A binder for this site on the DUF1330 domain-containing protein from Pelistega ratti has to cover small hydrophobic patches while satisfying the amides and opposite charges scattered among them. The surface is mostly helical, with loops at its edge, and the binder is an antibody Fv. All structures and binding effects here are computed, and none has been tested by experiment.

Target sequence: MAAYIVMHIEVSNPAQYEQYKVLSSLAMKAHDAKILVRGGEEIVLEGESLKRTVIMEFPSVKAAQSFYHSSQYRRARNVREGAAKVDMCIIQGI

Starting design: VH: QVQLTESGPGLVAPSQSLSITCTVSGFSLTDKFVHWVRQPPGKGLEWLVVILYKDQPSYNSALKSRLSISKDNSKSQVFLKMNSLQTDDTAMYYCARGAQLAYWGQGTTLTVSS VL: DIELTQSPATLSVTPGDSVSLSCRASQSVDTLLHWYQQKSHESPRLLIKYEDLPESGIPSRFSGSGSGTDFTLSINSVETEDFGMYFCQQSKFNTYTFGGGTKLEIK

The two are predicted to dock like this:
Amino acid sequence: MAAYIVMHIEVSNPAQYEQYKVLSSLAMKAHDAKILVRGGEEIVLEGESLKRTVIMEFPSVKAAQSFYHSSQYRRARNVREGAAKVDMCIIQGI
Amino acid sequence: QVQLTESGPGLVAPSQSLSITCTVSGFSLTDKFVHWVRQPPGKGLEWLVVILYKDQPSYNSALKSRLSISKDNSKSQVFLKMNSLQTDDTAMYYCARGAQLAYWGQGTTLTVSS
Amino acid sequence: DIELTQSPATLSVTPGDSVSLSCRASQSVDTLLHWYQQKSHESPRLLIKYEDLPESGIPSRFSGSGSGTDFTLSINSVETEDFGMYFCQQSKFNTYTFGGGTKLEIK
Repeated sequence: MAAYIVMHIEVSNPAQYEQYKVLSSLAMKAHDAKILVRGGEEIVLEGESLKRTVIMEFPSVKAAQSFYHSSQYRRARNVREGAAKVDMCIIQGI
Repeated sequence: QVQLTESGPGLVAPSQSLSITCTVSGFSLTDKFVHWVRQPPGKGLEWLVVILYKDQPSYNSALKSRLSISKDNSKSQVFLKMNSLQTDDTAMYYCARGAQLAYWGQGTTLTVSS
Repeated sequence: DIELTQSPATLSVTPGDSVSLSCRASQSVDTLLHWYQQKSHESPRLLIKYEDLPESGIPSRFSGSGSGTDFTLSINSVETEDFGMYFCQQSKFNTYTFGGGTKLEIK
């Protein structure tokens, strides 16, 4: 059963966030993440904008957790510090 | 193929202003960072400025009062202006693209001489 | 502002030697430290990005290490095409300061 990381990001420092994206891309490759959405165009149907959205697919919740806590993604998260407000979760798929 | 090409006046008198252009191809300016970097003859690299994809520039603090950067997305051009030129502004001027400056132009020489 | 100090200013070596070039930052730049090569009459070339990640097409004899304030570019078995200038550069907080450079020259 696949699992998903869903992120909503409000970027405050674009130059620093671009550097995070380079490092996070390497972590995604190292952990077999399948990128389904990465800052795609948003059409707001109800409520307010969710800002930038990223959706990644993993083989399992355990794989998604391993990605998040990995040394590769920890390096990316450190670079992101102070450059964006991030809401991020793992969701079990059906 | 990504390319950047600088063009400028070559020779300028002291106290005048510099205007140089970076013409790009193979990518859109609407989603990339472009930098200006200079190198005085026989010396190291000095970063000058970056223009971000939302037109918010970041300048070298020592030169900020004399520099401005702008772009024209429809012409694929980035412009650098520098006021109050002195002889120590003589250098090769490069434009470069990316958060890590992976792509560079060939440079254009500016000589500031009376 | 963040200052980068490169040492030594000049390295004189014979092809086949292995060398290390140092870059020290005045404050932590985290992993946001990059290395460039510049040969005579050429534009700079990105070698290593983000401390230790080779740019595409860079020979495996080039490697980066370090973190925070102390960084090293290593060249294992220098080849004749490697002679030239080497610059470190940081990219923390929208500033892109270069170091003063190290000249790698033939002994």

Each chain is numbered sequentially, without an antibody numbering scheme. Binder residues are marked heavy or light, and unmarked residues belong to the target.

At the start, heavy F33 lies against A15 and E18, heavy L52 against A15, and heavy Y53 against P14. Light L32 meets Q19 and V79, light Y50 covers Q19, V22 and L23, and light L53 reaches L26. Light S91 hydrogen-bonds to Q19 through both backbone and side chain. R75 rests against light T31 and forms a salt bridge with light D52.

## Variant 1: light Y96W

Light Y96W increases predicted affinity over the starting design. The tyrosine in CDR-L3 only grazes A15, and the larger indole grazes both A15 and Q19. Heavy Y53 also gains a hydrogen bond to E18, so the benefit may be partly indirect. This variant becomes the running best.

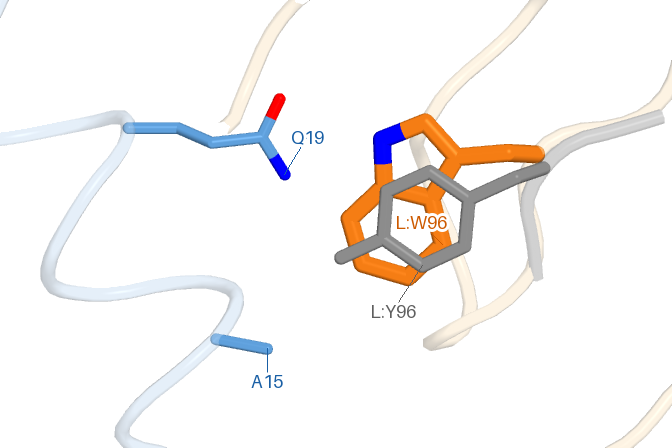
Light Y96W is shown near target A15 and Q19, with the old side chain gray, the new one orange and target residues blue. Throughout, dashed lines are the polar contacts of just the one model drawn; some don't hold up in repeat predictions, and the text doesn't count them.

## Variant 2: light S91N

With light S91N, the design scores far below the running best. The serine in CDR-L3 holds Q19 with hydrogen bonds, whereas the asparagine variant cannot be placed reliably on the target. An amide can hydrogen-bond too, but it may be too large for this space.

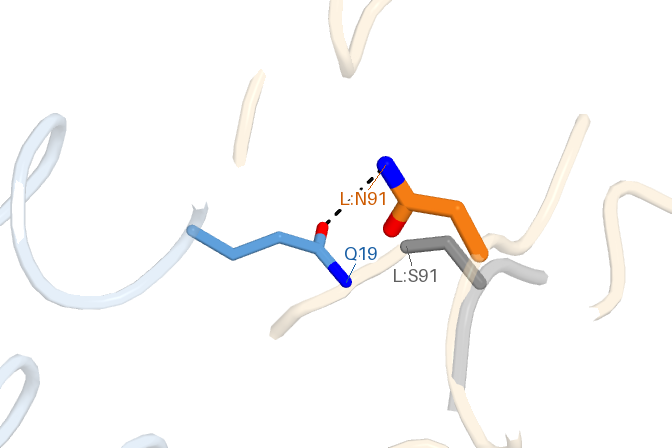
Light S91N is shown with target Q19.

## Variant 3: light N94Y

Predicted affinity decreases sharply with light N94Y. Like the asparagine, the tyrosine in CDR-L3 hydrogen-bonds to N13, and it adds packing against N13 and A15. Heavy D55 loses its contact with P14, but these changes hardly explain so large a drop.

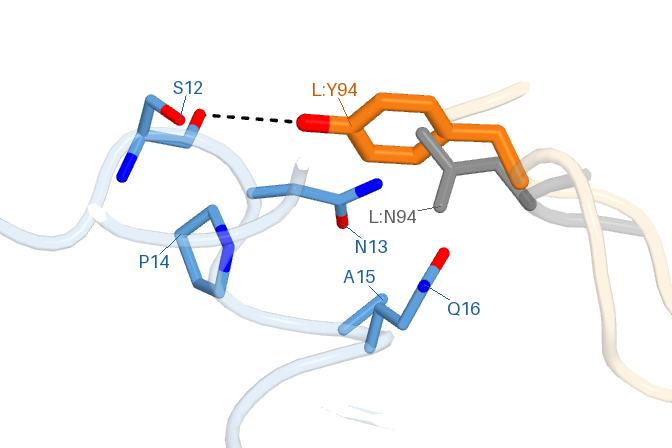
Light N94Y is shown beside target S12, N13, P14, A15 and Q16.

## Variant 4: heavy L52M, heavy L101M, light N94S

Together, heavy L52M, heavy L101M and light N94S score well below the running best. Heavy M52 keeps the leucine's contact with A15, and heavy position 101 has no persistent target contact either way. Light S94 loses the hydrogen bond to N13, and the backbone of light Y50 loses one it makes to R75 in the running best. Those losses may matter, though no substitution is isolated.

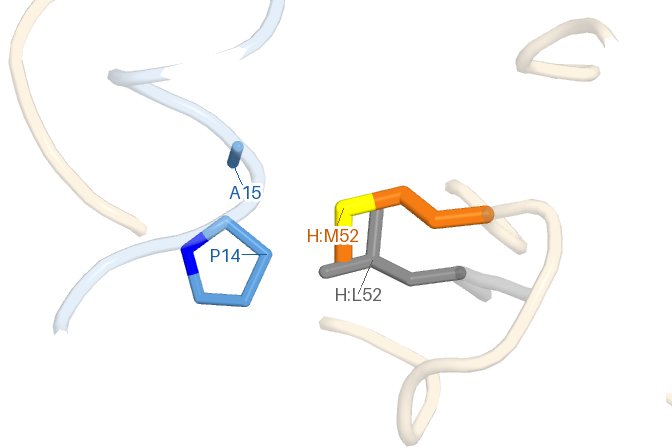
Heavy L52M is shown near target P14 and A15.

## Variant 5: light T31V

Light T31V leaves predicted affinity essentially unchanged. The threonine in CDR-L1 sits against R75, while the similarly shaped valine only brushes L23, R75 and V79, and heavy D55 loses contact with P14. The hydroxyl appears dispensable, but removing it brings no gain, so threonine stays.

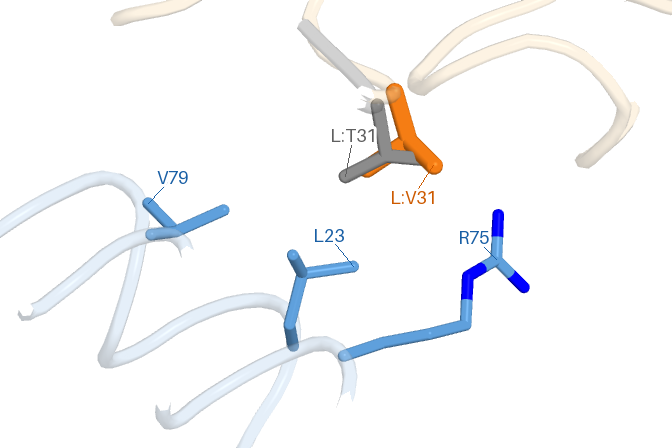
Light T31V is shown among target L23, R75 and V79.

## Variant 6: light Y50H

Light Y50H causes a large decrease in predicted affinity. The tyrosine in CDR-L2 spans Q19, V22 and L23 and bonds to R75 through its backbone, but histidine retains only the L23 contact. The light T31 contact with R75 and the heavy D55 contact with P14 also disappear. Heavy A99 and heavy Q100 engage Q19, and light L53 meets R75, yet these gains apparently cannot replace the broader ring's coverage.

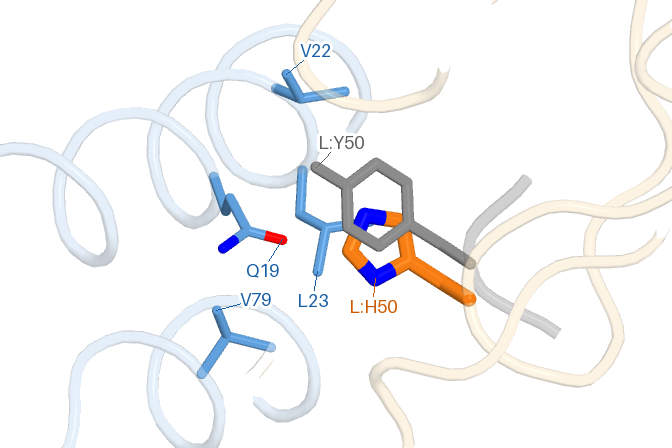
Light Y50H is shown with target Q19, V22, L23 and V79.

## Variant 7: light D30N, light F93W

The pair light D30N and light F93W scores above the running best. In CDR-L1, the aspartate has no lasting contact, while asparagine, which can donate a hydrogen bond, reaches the backbone of N78. In CDR-L3, phenylalanine just brushes Q16, while tryptophan lies across N13, Q16, G82 and A83 and bonds to Q16 through its backbone. The small glycine and alanine plausibly leave room for a broad ring.

Heavy A99 gains contact with Q19, and light N94 loses its bond to N13. Either substitution could account for the gain, and both join the running best.

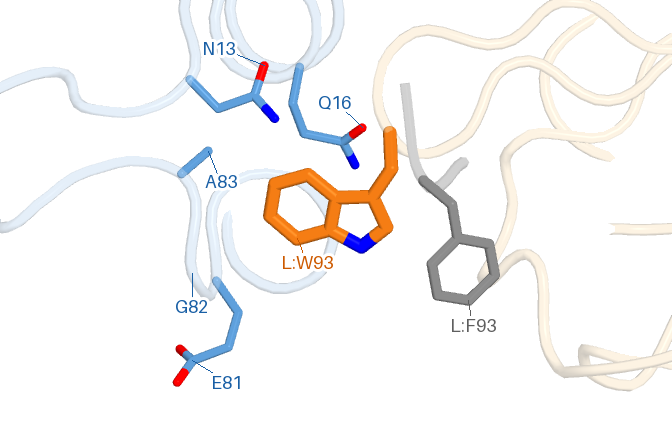
Light F93W is shown with target N13, Q16, E81, G82 and A83.

## Variant 8: heavy F33W, light N30V, light N94I

Predicted affinity decreases steeply with heavy F33W, light N30V and light N94I. Heavy W33 in CDR-H1 meets the same A15 and E18 as phenylalanine. Light V30 touches N78, but its side chain cannot make the asparagine's hydrogen bond. Light I94, like its predecessor, is only at the fringe of the interface. The missing bond is one possible cause among several.

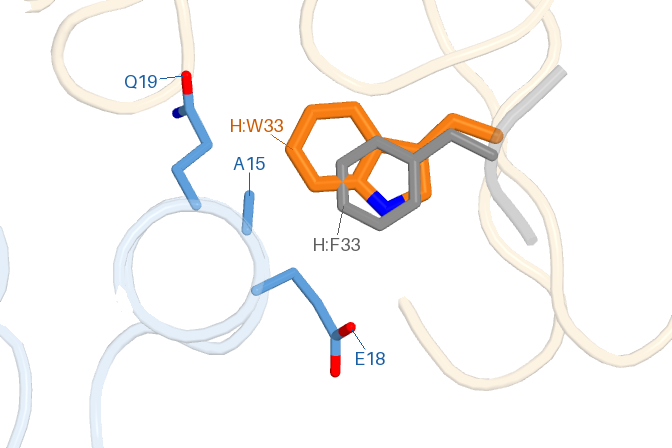
Heavy F33W is shown near target A15, E18 and Q19.

## Variant 9: heavy F33V, light S91T, light N94I

Combining heavy F33V, light S91T and light N94I puts the design far below the running best. The smaller heavy V33 keeps E18 but loses A15, light T91 preserves the bonds to Q19, and light I94 drifts out of contact. Light W93 loses its N13 contact and Q16 bond, and light T31 leaves R75. Although heavy Q100 and light Y50 gain interactions, the pattern suggests an unfavorable shift in how CDR-L3 sits.

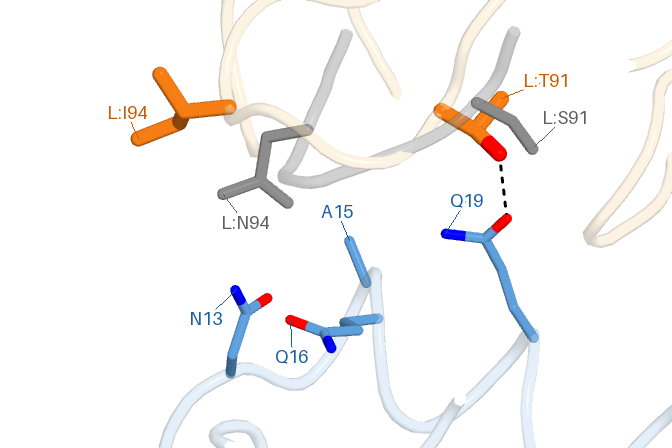
Light S91T and light N94I are shown with target N13, A15, Q16 and Q19.

## Variant 10: light T31Y, light K92Y, light W93T

Light T31Y, K92Y and W93T together decrease predicted affinity greatly. The new tyrosines reproduce the old contacts, with light Y31 against R75 and light Y92 just reaching Q16. Light T93 keeps none of the tryptophan's interactions with N13, Q16, G82 and A83. That uncovered patch is the likeliest explanation, though the tyrosines may contribute.

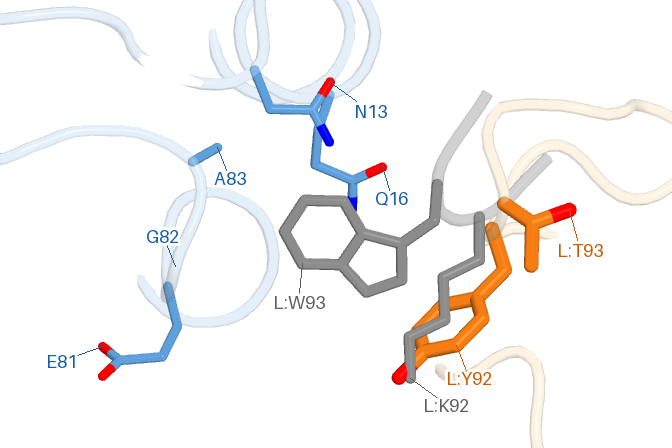
Light W93T and light K92Y are shown near target N13, Q16, E81, G82 and A83.

## Variant 11: light N30D, light Y50F, light L53G

The design carrying light N30D, Y50F and L53G scores below the running best. Aspartate gives up the bond to the N78 backbone. Phenylalanine keeps V22, L23 and the backbone bond to R75 but loses Q19, and glycine removes the leucine's faint contacts with L23, L26 and R75. Light E51 forms a salt bridge with R75 and heavy Q100 bonds to Q19, evidently without offsetting the losses.

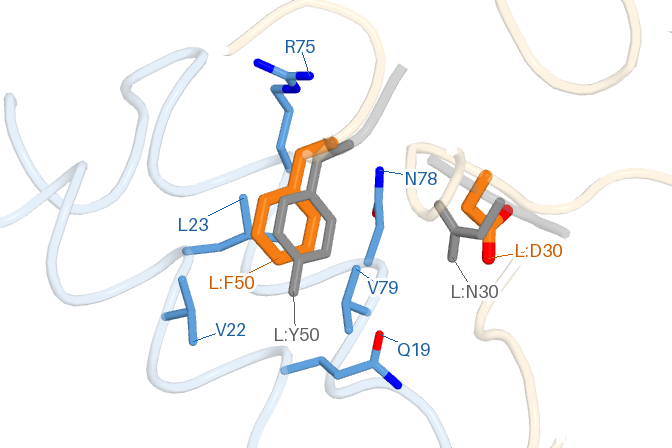
Light Y50F and light N30D are shown with target Q19, V22, L23, R75, N78 and V79.

## Variant 12: light D52R

Predicted affinity decreases with light D52R. The substitution in CDR-L2 replaces a salt bridge to R75 with a nearby positive charge, and light N30 loses its bond to N78. Neighboring light E51 takes over the salt bridge, which may soften the cost of the repulsion.

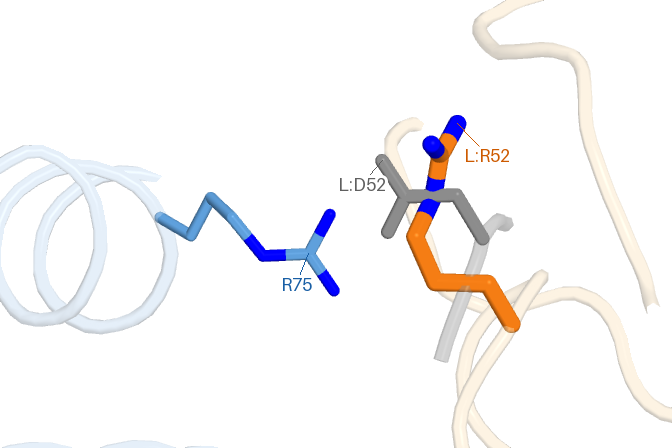
Light D52R is shown beside target R75.

## Variant 13: light T31Q, light L53D, light S91Q

Light T31Q, L53D and S91Q score far below the running best. No dependable binding mode emerges, so the new contacts are unknown. The old residues meet R75, skim the L23 and L26 patch, and hold Q19, respectively. Crowding at light position 91 would agree with variant 2, but placing an acid near target leucines could also be costly.

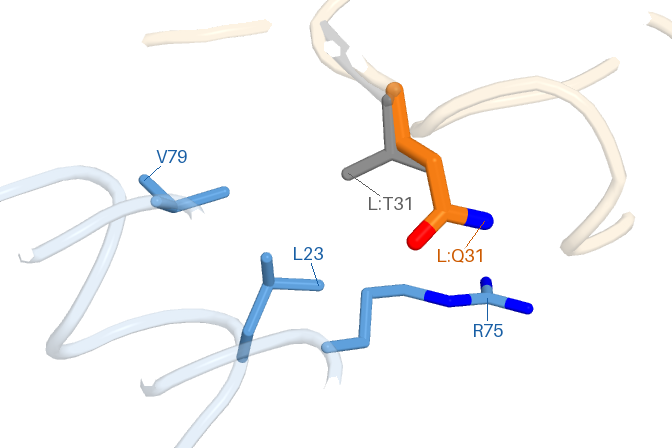
Light T31Q is shown near target L23, R75 and V79, with the variant laid onto the earlier design's pose.

## Variant 14: light Y50N, light N94T

A large decrease in predicted affinity follows light Y50N and light N94T. The model cannot settle on a placement for this variant. Asparagine removes the ring covering Q19, V22 and L23, while threonine replaces a residue with only marginal contacts. Both positions are sensitive to single substitutions, so either could be responsible.

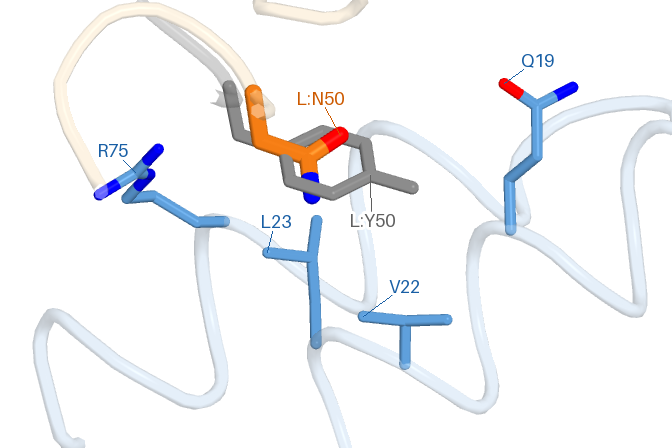
Light Y50N is shown with target Q19, V22, L23 and R75.

## Variant 15: light L32S, light Y50L, light D52S

With light L32S, Y50L and D52S, the design again scores far below the running best. Its position on the target is uncertain. The substitutions remove the leucine against Q19 and V79, the ring over V22 and L23, and the acid paired with R75. Together they probably strip too much from the light chain's binding surface.

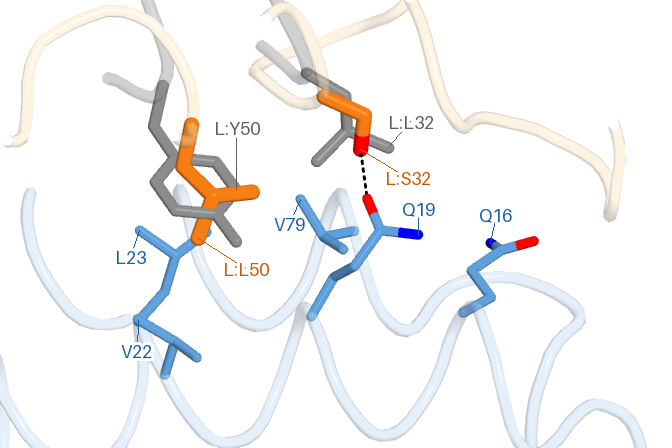
Light Y50L and light L32S are shown with target Q16, Q19, V22, L23 and V79.

## Variant 16: light N30S, light Y50Q

Light N30S with light Y50Q decreases predicted affinity. The shorter serine loses the N78 bond. Glutamine keeps L23 and the backbone bond to R75 and adds a bond to the Q19 backbone, but no longer covers V22. Heavy F33 and heavy Y53 gain contact with P14, and light E51 pairs with R75 as light T31 leaves it. The new interactions seem only a partial replacement.

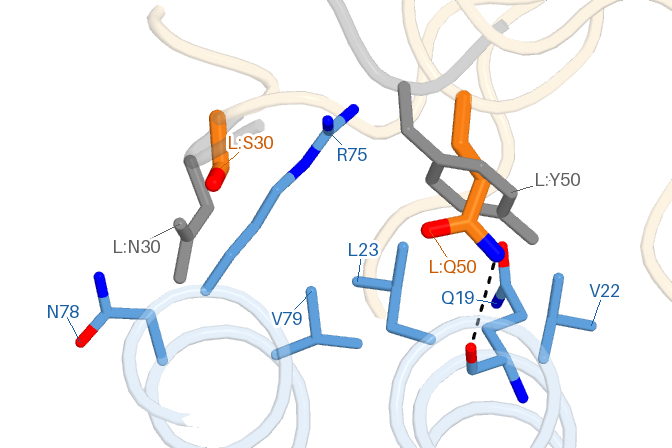
Light Y50Q and light N30S are shown with target Q19, V22, L23, R75, N78 and V79.

## Variant 17: light N30F, light L53K

Predicted affinity decreases markedly with light N30F and light L53K. Phenylalanine trades the N78 hydrogen bond for contact with V79. Lysine lies against L26 more firmly than leucine but brings positive charge close to R75, which gains a salt bridge with light E51. Both the lost bond and the repulsion are plausible causes.

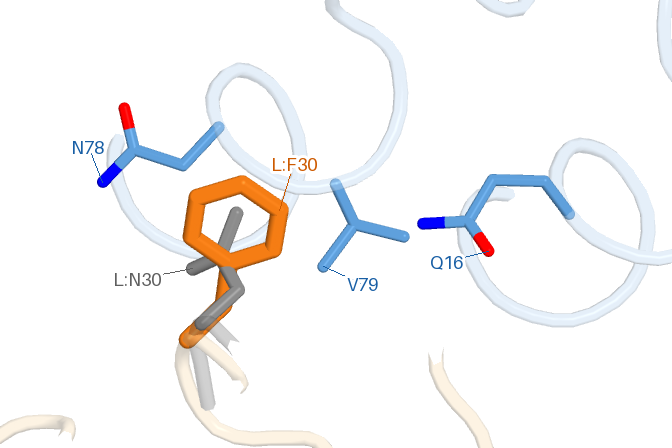
Light N30F is shown near target Q16, N78 and V79.

## Variant 18: heavy L52M, heavy Y53K, heavy Q100E

Heavy L52M, Y53K and Q100E together score above the running best. In CDR-H2, lysine replaces the tyrosine's packing and hydrogen bond at E18 with a salt bridge, although it also approaches the positive K21. Heavy M52 still meets A15, and heavy E100 in CDR-H3 skims V22 as glutamine does. Light W96 settles more closely against A15. The salt bridge is an appealing explanation, but it is not isolated, and all three substitutions are kept.

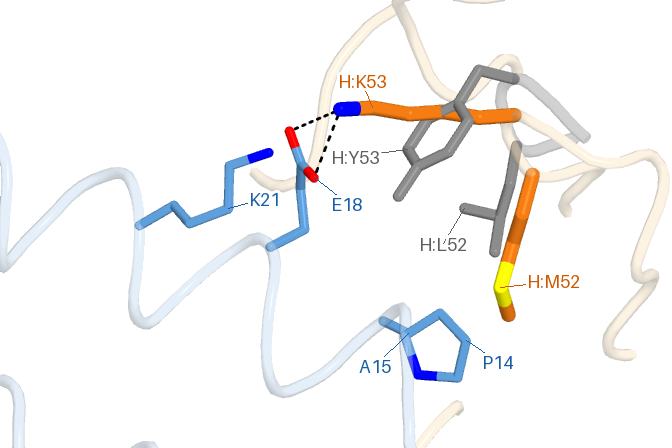
Heavy Y53K and heavy L52M are shown with target P14, A15, E18 and K21.

## What the predictions favor

Variant 18 is the overall best, with a confidently modeled interface and predicted affinity far above the start. It carries heavy L52M, Y53K and Q100E and light D30N, F93W and Y96W.

Final design: VH: QVQLTESGPGLVAPSQSLSITCTVSGFSLTDKFVHWVRQPPGKGLEWLVVIMKKDQPSYNSALKSRLSISKDNSKSQVFLKMNSLQTDDTAMYYCARGAELAYWGQGTTLTVSS VL: DIELTQSPATLSVTPGDSVSLSCRASQSVNTLLHWYQQKSHESPRLLIKYEDLPESGIPSRFSGSGSGTDFTLSINSVETEDFGMYFCQQSKWNTWTFGGGTKLEIK

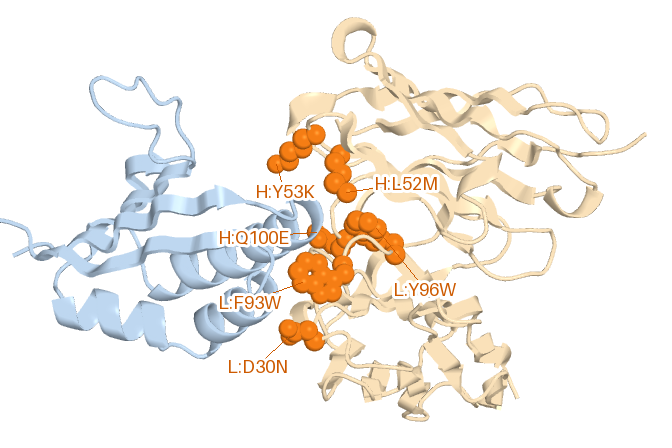
The whole final complex is shown with the target pale blue, the binder pale orange and the side chains that differ from the start as orange spheres.

The predictions favor a light chain that surrounds Q19 with a small hydrogen-bonding serine at 91, leucine at 32 and tyrosine at 50, whose ring also covers V22 and L23. They favor tryptophan at light 96 beside A15 and an acid at light 52 facing R75. Supported only in combination are tryptophan at light 93 over N13, Q16, G82 and A83, a donor asparagine at light 30 near the N78 backbone, and lysine at heavy 53 opposite E18. Heavy F33 and M52 supply hydrophobic cover for A15, and light 31 accepts either threonine or valine.

The changes to avoid are enlarging light S91, replacing the light Y50 ring, shrinking light W93 and bringing positive charge near R75. Light N94 is also best retained, since every variant that replaces it has much lower predicted affinity, despite its slight contact with the target in later designs.